A nanobody against V-type ATP synthase subunit F

The surface this nanobody covers is built around a short helix that displays an aspartate and a run of leucines and small residues. A second helical patch lies to one side, and a strand and the start of the chain lie to the other. The target is subunit F of a V-type ATP synthase from Mycoplasmatota.

Target sequence: MNNKMDIVAIGTNDTVLLFSAVGCVPIIKESLAEVEKTIFQLAKKSKIIFIDEELYEKIPETIETYQSSLFPMIIPVPMKEDGIGVGLKKVQKNVEKAIGINIF

Starting nanobody: DVQLVESGGGLVQPGGSLRLSCAASGDTSSILVMGWYRQAPGKQRELVATITRSGGTYYADSVKGRFTISRDNAKNTVYLQMNSLRPEDTAVYYCNAFRVDEDYESYHYWGQGTLVTVSS

Backbone model:
């Protein structure tokens, strides 16, 4: 887990860093073009990409590209300050399901 | 390489307070997140609180309103102020530091832990 990019979280600012506490490699990208490039690069090595739900809504063509693929699974999560606790719990549940253990 | 040293644990009565400290040394300029986890006997380690390099915080529901995480960037030190302590807060408390390198490899560093016992 700590040596692979199997599970990543993409957001636009430092709030995404909190997802390190629930087993993600956090990635900050500030433009849609950079987000899409990052997803393309990650498709080769990531199994799960959690992404800020606001970004998710802005890149529907990119999401569609990967809908039929086994990997990566691209999962929207809330990352705004008032929703970050919900986002963290959603990620923790999905990560524990995917690897079958609490990673802490 | 990062080393973490916790301090401030001890025995305290219910309703009391303790302040934990975690001093980071080594390659500290790349640390993105620091936090506190705890492990009670026979239980899994659980997240208590985290703080990002920009000051964003998150708290577990069981401690929200009672515990406060803070940091002193000049000293590379994070603190956990624990108020209104309860017997269920008894655990070994571990400091964690998180960084990512240029190739997006992630690293979690752990201290050796400091014991907090809440008992009359």
């Amino acid at each position: 887990m700590n040596n692979k990019m199997d599970i990543v979280a993409i957001g636009t600012n430092d709030t995404v860093l909190l997802f390190s506490a629930v087993g993600c490699v956090p990635i900050i990208k500030e433009s849609l073009a950079e987000v899409e490039k990052t997803i393309f690069q990650l498709a080769k090595k990531s199994k799960i990409i959690f992404i800020d739900e606001e970004l998710y809504e802005k890149i529907p063509e990119t999401i569609e590209t990967y809908q039929s693929s086994l990997f990566p699974m691209i999962i929207p999560v809330p990352m705004k300050e008032d929703g970050i606790g919900v986002g963290l719990k959603k990620v923790q549940k999905n990560v524990e399901k995917a690897i079958g253990i609490n990673i802490f | 390489d990062v080393q973490l040293v916790e301090s401030g644990g001890g025995l305290v009565q219910p309703g009391g307070s303790l302040r934990l400290s975690c001093a980071a040394s080594g390659d500290t300029s790349s640390i993105l997140v620091m936090g506190w986890y705890r492990q009670a006997p026979g239980k899994q380690r659980e997240l208590v609180a985290t703080i990002t390099r920009s000051g964003g915080t998150y708290y577990a529901d069981s401690v929200k309103g009672r515990f406060t995480i803070s940091r002193d960037n000049a000293k590379n030190t994070v603190y956990l102020q624990m108020n209104s302590l309860r017997p269920e807060d008894t655990a070994v408390y571990y400091c964690n530091a998180f960084r990512v390198d240029e190739d997006y490899e992630s690293y979690h560093y752990w201290g050796q832990g400091t014991l907090v016992t809440v008992s009359s």

Every structure and every effect on binding here comes from computation, not experiment. Residues are numbered sequentially along each chain, not by an antibody scheme. Edits are always in the binder, and each design is built on and compared with the best so far, the working design.

The binder's V33, in CDR1, rests against the target's L17. Is V33L predicted to bind better, worse or the same? Worse. The model no longer places the nanobody with confidence. Leucine is just as greasy as valine but longer, so space here may be tight.

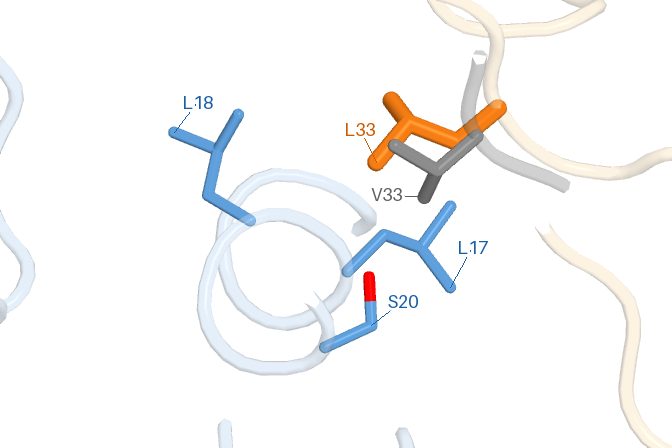
V33L near the target's L17, L18 and S20, with the old side chain gray, the new one orange and target residues blue. In every panel, a dashed line is a polar contact in that particular model; the text goes by what most predictions agree on, which may be fewer bonds.

In CDR2, R53 touches the target's L17 and forms a salt bridge with D14, while Y58 lies against L18, G85 and L88. Does R53T with Y58A retain, exceed or fall short of the working design's predicted binding? It falls short. T53 finds no lasting partner, and A58 only grazes L18 and L88. Both edits shorten a contacting side chain, and either could be responsible.

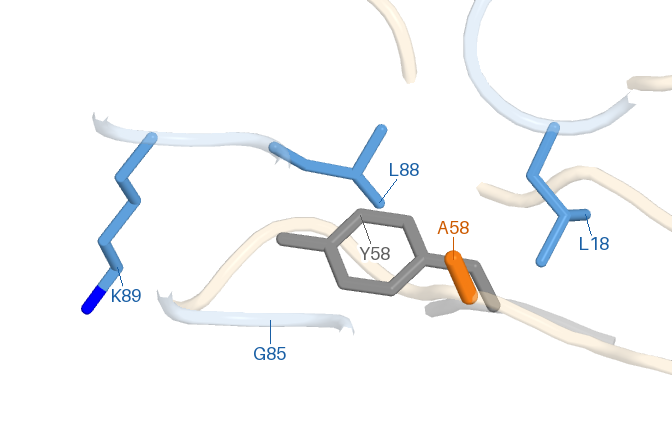
Y58A with the target's L18, G85, L88 and K89.

What should we expect from V33D, which puts an acid in place of the valine touching the target's L17? Much weaker predicted binding. No convincing complex emerges. Burying a charge against a leucine probably costs water contacts that nothing repays.

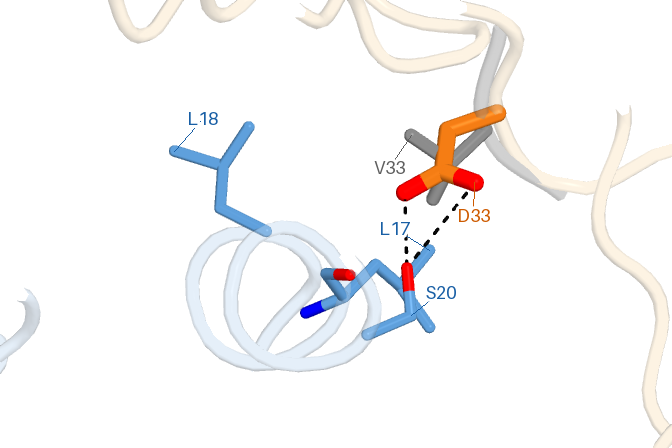
V33D beside the target's L17, L18 and S20.

H108, in CDR3, hydrogen-bonds to the backbone of the target's S20 and leans on S20 and F104. Is H108T modelled as better, worse or no different? Far worse. The binder's placement becomes uncertain. Threonine may be too short to reach what the histidine ring does.

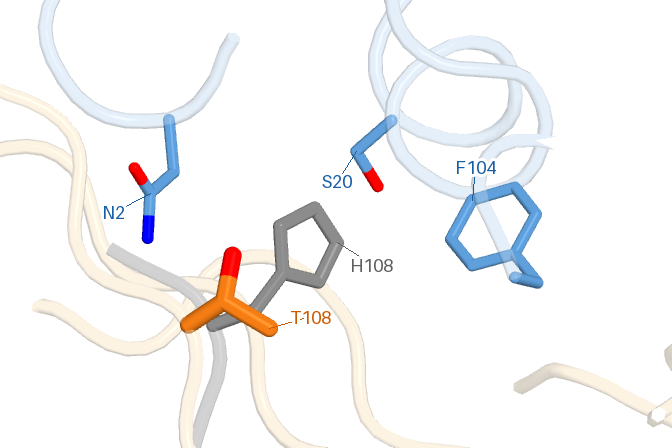
H108T, overlaid on the earlier pose, with the target's N2, S20 and F104.

The binder's S54 hydrogen-bonds to the target's D14, and Y58 covers L18, G85 and L88. Does S54A with Y58W keep, beat or fall below the working design's computed binding? It falls far below, with no reliable pose. Losing the serine hydroxyl could matter, as could fitting in a larger ring, and this pair cannot separate the two.

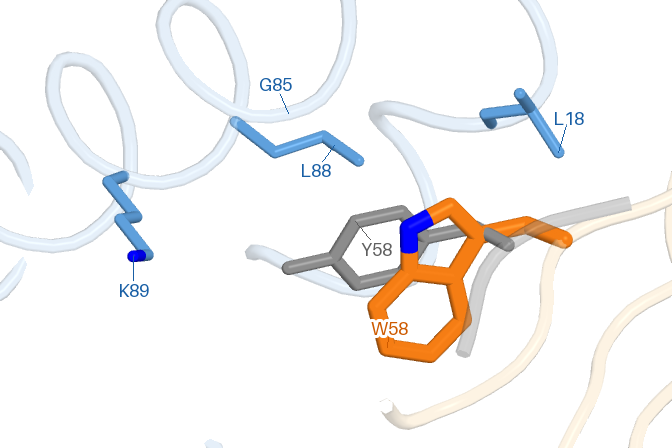
Y58W with the target's L18, G85, L88 and K89.

G56, in CDR2, only brushes the target's L18. What is the expected effect of G56N? It is expected to enhance binding, and it joins the working design. N56 sits lightly against D14, T15 and L18. The larger changes are elsewhere: the binder's T52 gains a hydrogen bond to D14, T50 meets A21 and R45 makes a backbone hydrogen bond to the target's N102, while R53 loses its salt bridge and Y58 leaves L18. Replacing the flexible glycine may help by resettling the loop.

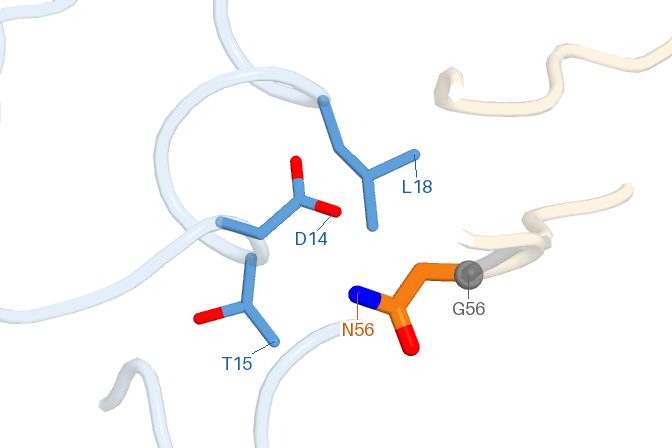
G56N near the target's D14, T15 and L18.

E105, in CDR3, has no regular contact with the target. Does E105D come out better, worse or the same in the prediction? About the same, so it is not kept. D105 finds no partner either. The binder's Y104 lets go of the target's M5, I27 and K29, and H108 regains its bond to the S20 backbone, with little net effect.

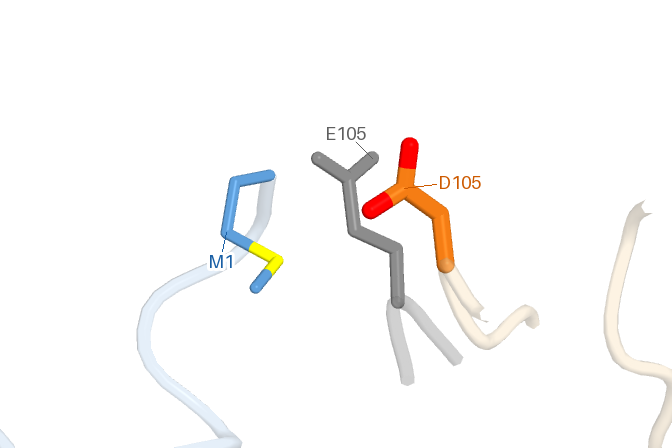
E105D with the target's M1.

The binder's L32 touches the target's L17, and S106 touches V25. Does L32Y with S106T match, exceed or fall short of the working design's predicted binding? It falls well short. The model cannot settle on a pose. A tyrosine might crowd L17, or the branched threonine might disturb CDR3.

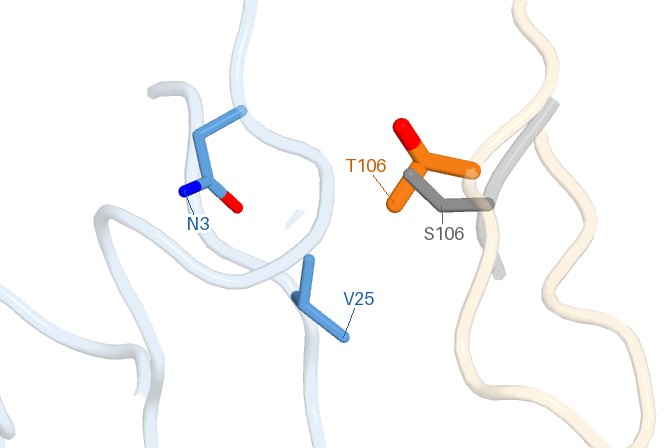
S106T with the target's N3 and V25.

Y58 now lies on the target's G85 and L88. What is Y58N likely to do? It is expected to diminish binding. N58 still reaches L88 and picks up L18, but the binder's Y37 and T50 lose their contacts with A21. A small polar amide is probably a poorer cover for this greasy patch than a flat ring.

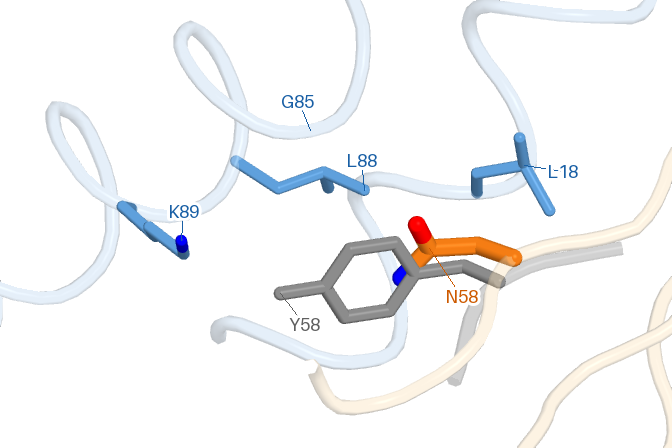
Y58N with the target's L18, G85, L88 and K89.

L32 sits on the target's L17, and S54 hydrogen-bonds to D14. Is L32D with S54N predicted to be better, worse or the same? Better, and both edits are carried forward. D32 still touches L17, while N54 keeps the hydrogen bond and also fits closely against D14. That closer fit may help, although neither edit is tested alone and Y37 and T50 lose contact with the target's A21. Position 32 accepts an acid where 33 does not, perhaps because it is more exposed to water.

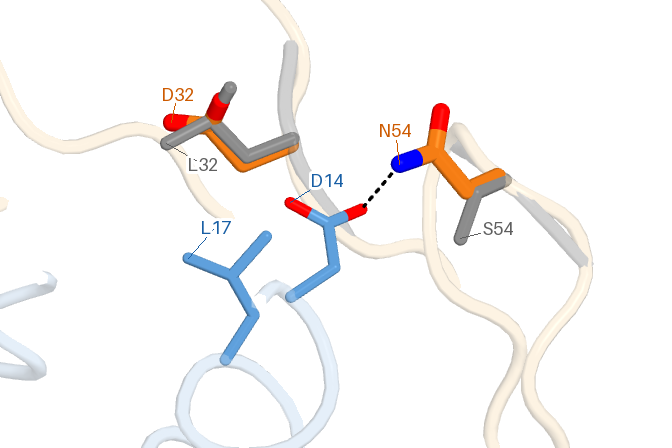
S54N and L32D with the target's D14 and L17.

T50, in CDR2, just skims the target's L18 and A21. Does T50S retain, exceed or fall short of the current modelled binding? It roughly retains it, and the working design stays as it is. S50 skims only L18, suggesting that the threonine's methyl group contributes little.

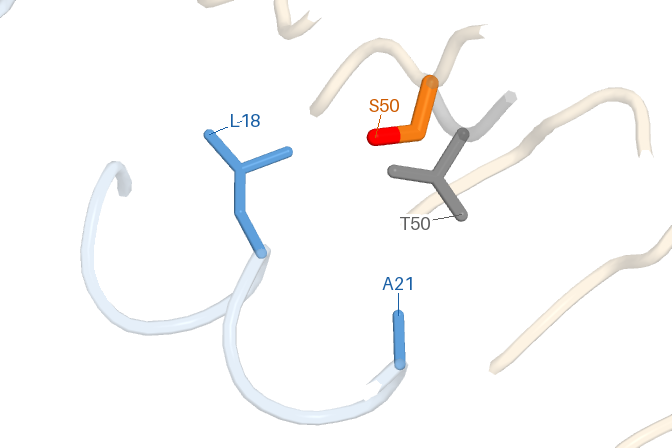
T50S with the target's L18 and A21.

V33 still touches the target's L17, and N54 bonds to D14. What do we expect from V33D with N54S? A large drop in predicted binding. There is no trustworthy pose. V33D did the same on its own earlier, which makes it the likely cause.

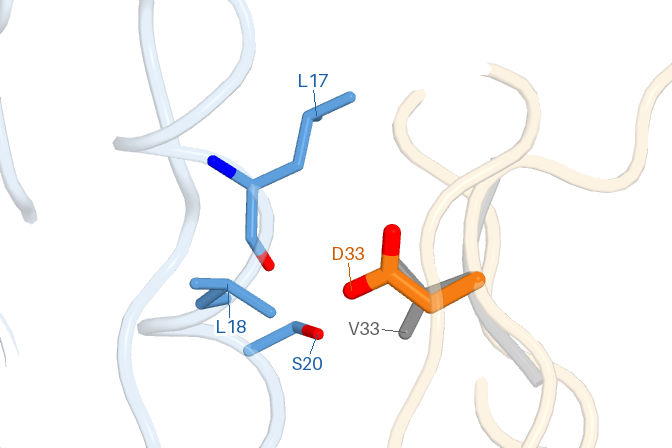
V33D, overlaid on the earlier pose, with the target's L17, L18 and S20.

The binder's Y104 rests on the target's M5 and I27 and hydrogen-bonds to K29, while S106 grazes V25. Is Y104S with S106T better, worse or the same by computation? Worse. S104 keeps only M5, although T106 presses on V25 and E105 reaches the target's K4. Losing the ring's coverage of the strand is a plausible reason, but S106T may share the blame.

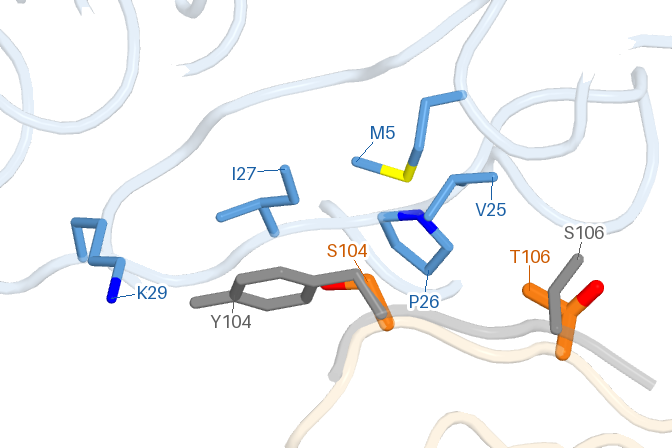
Y104S and S106T with the target's M5, V25, P26, I27 and K29.

T50 makes only slight contact with the target's L18 and A21, and E105 by now forms a salt bridge with K4. Does T50M with E105D equal, exceed or fall short of the working design's predicted binding? It exceeds it, and both edits stay. M50 packs against L18 and A21, and D105 keeps the salt bridge. The binder's D103 adds a backbone hydrogen bond to K4, and Y104 gains V25 while losing K29. Methionine plausibly fills a greasy gap that threonine and serine leave open. E105D was neutral alone, but in an earlier background, so it may contribute here.

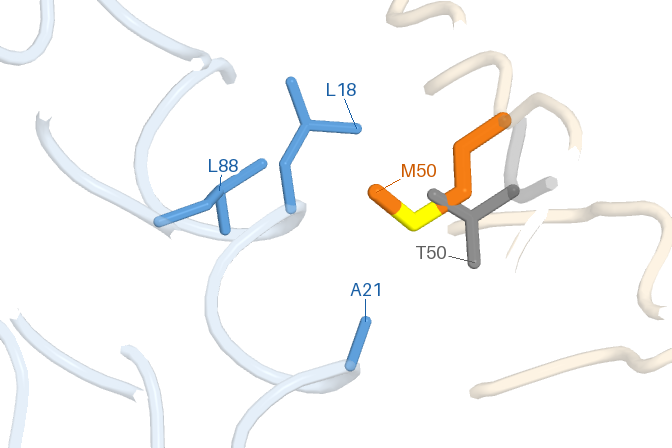
T50M with the target's L18, A21 and L88.

N54 and N56 both hydrogen-bond to the target's D14, and N56 also touches T15. What is the expected effect of N54S with N56A? Little or none, so the asparagines remain. S54 preserves the bonding to D14, while A56 only brushes D14 and T15. The N56 hydrogen bond appears dispensable, at least alongside this serine.

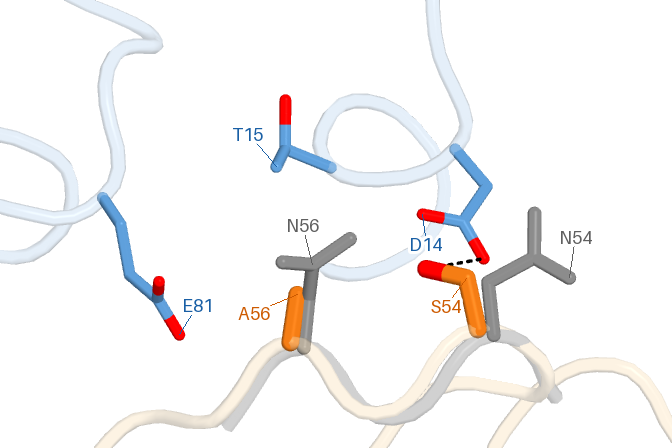
N56A and N54S with the target's D14, T15 and E81.

N56 contacts the target's D14 and T15, and D105 pairs with K4. Is restoring the starting residues, N56G with D105E, predicted to be better, worse or the same? Far worse. G56 loses touch with the target, and E105 leaves K4 to graze N2 and N3. The backbone hydrogen bonds from the binder's N54 and D103 also go. Since alanine was tolerated at 56, glycine may leave the loop too loose, though the lost salt bridge could matter as well.

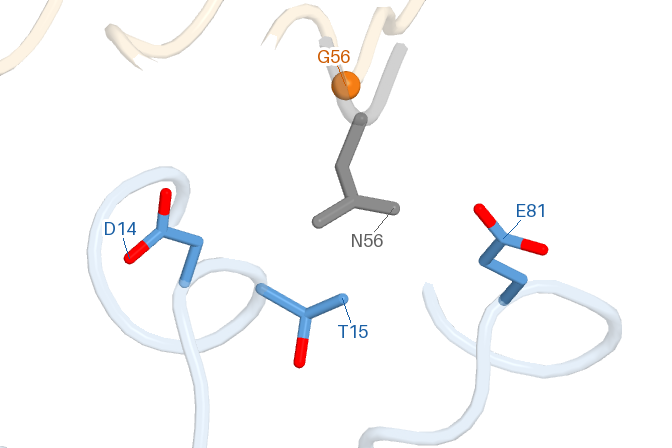
N56G with the target's D14, T15 and E81.

The binder's T52 hydrogen-bonds to the target's D14 and nestles against D14 and L18, while S106 skims V25. Does T52F with S106A hold, exceed or fall short of the current computed binding? It falls far short, and the pose becomes unreliable. Phenylalanine removes a hydroxyl and adds bulk in a close-fitting spot, making it the likelier cause, but S106A is not cleared.

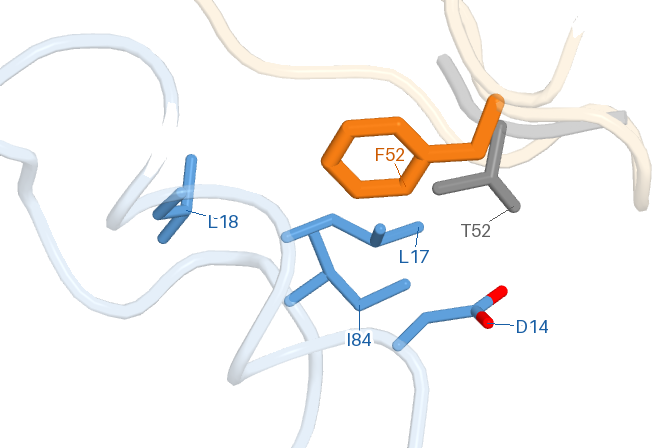
T52F with the target's D14, L17, L18 and I84.

I51, in CDR2, has no consistent target contact, and F98, in CDR3, lies on the target's S20 and P26. What should I51V with F98Y do? The pair is expected to enhance binding, and both edits are kept. V51 stays off the target, Y98 touches the same residues as before, and the binder's H108 comes away from S20. These contacts do not explain the gain.

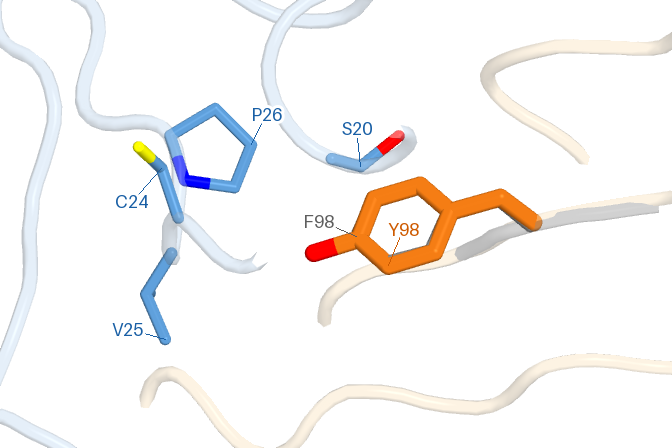
F98Y with the target's S20, C24, V25 and P26.

That design is the best overall, carrying L32D, T50M, I51V, S54N, G56N, F98Y and E105D. It has a confidently modelled interface and is predicted to bind far better than the starting nanobody.

Final nanobody: DVQLVESGGGLVQPGGSLRLSCAASGDTSSIDVMGWYRQAPGKQRELVAMVTRNGNTYYADSVKGRFTISRDNAKNTVYLQMNSLRPEDTAVYYCNAYRVDEDYDSYHYWGQGTLVTVSS

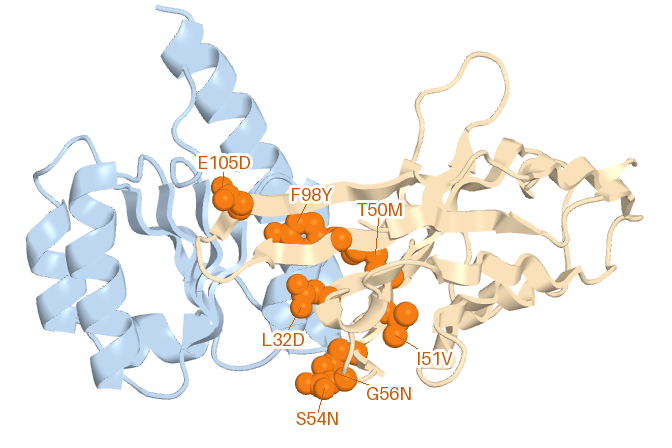
The final complex, with the target pale blue, the binder pale orange and side chains that differ from the start as orange spheres.

So what does this target want? Around its D14, the predictions favor compact hydrogen-bonding side chains in the binder: threonine at 52, asparagine or serine at 54, and asparagine or alanine rather than glycine at 56. Along the greasy face, they favor valine at 33 against the target's L17, methionine at 50 over L18 and A21, and tyrosine at 58 across I84, G85 and L88, with aspartate accepted at 32. In CDR3, they favor aromatic rings at 98, over the target's S20 and P26, and at 104, over M5, V25 and I27, with aspartate at 105 facing K4.

The predictions argue against a charge or a longer side chain at the binder's position 33, asparagine at 58, and threonine at 108, even though H108 is not among the final contacts. Larger rings at 32, 52 and 58, alanine at 54 or 58, serine at 104 and replacements for S106 also look risky, though each was tried only alongside another edit.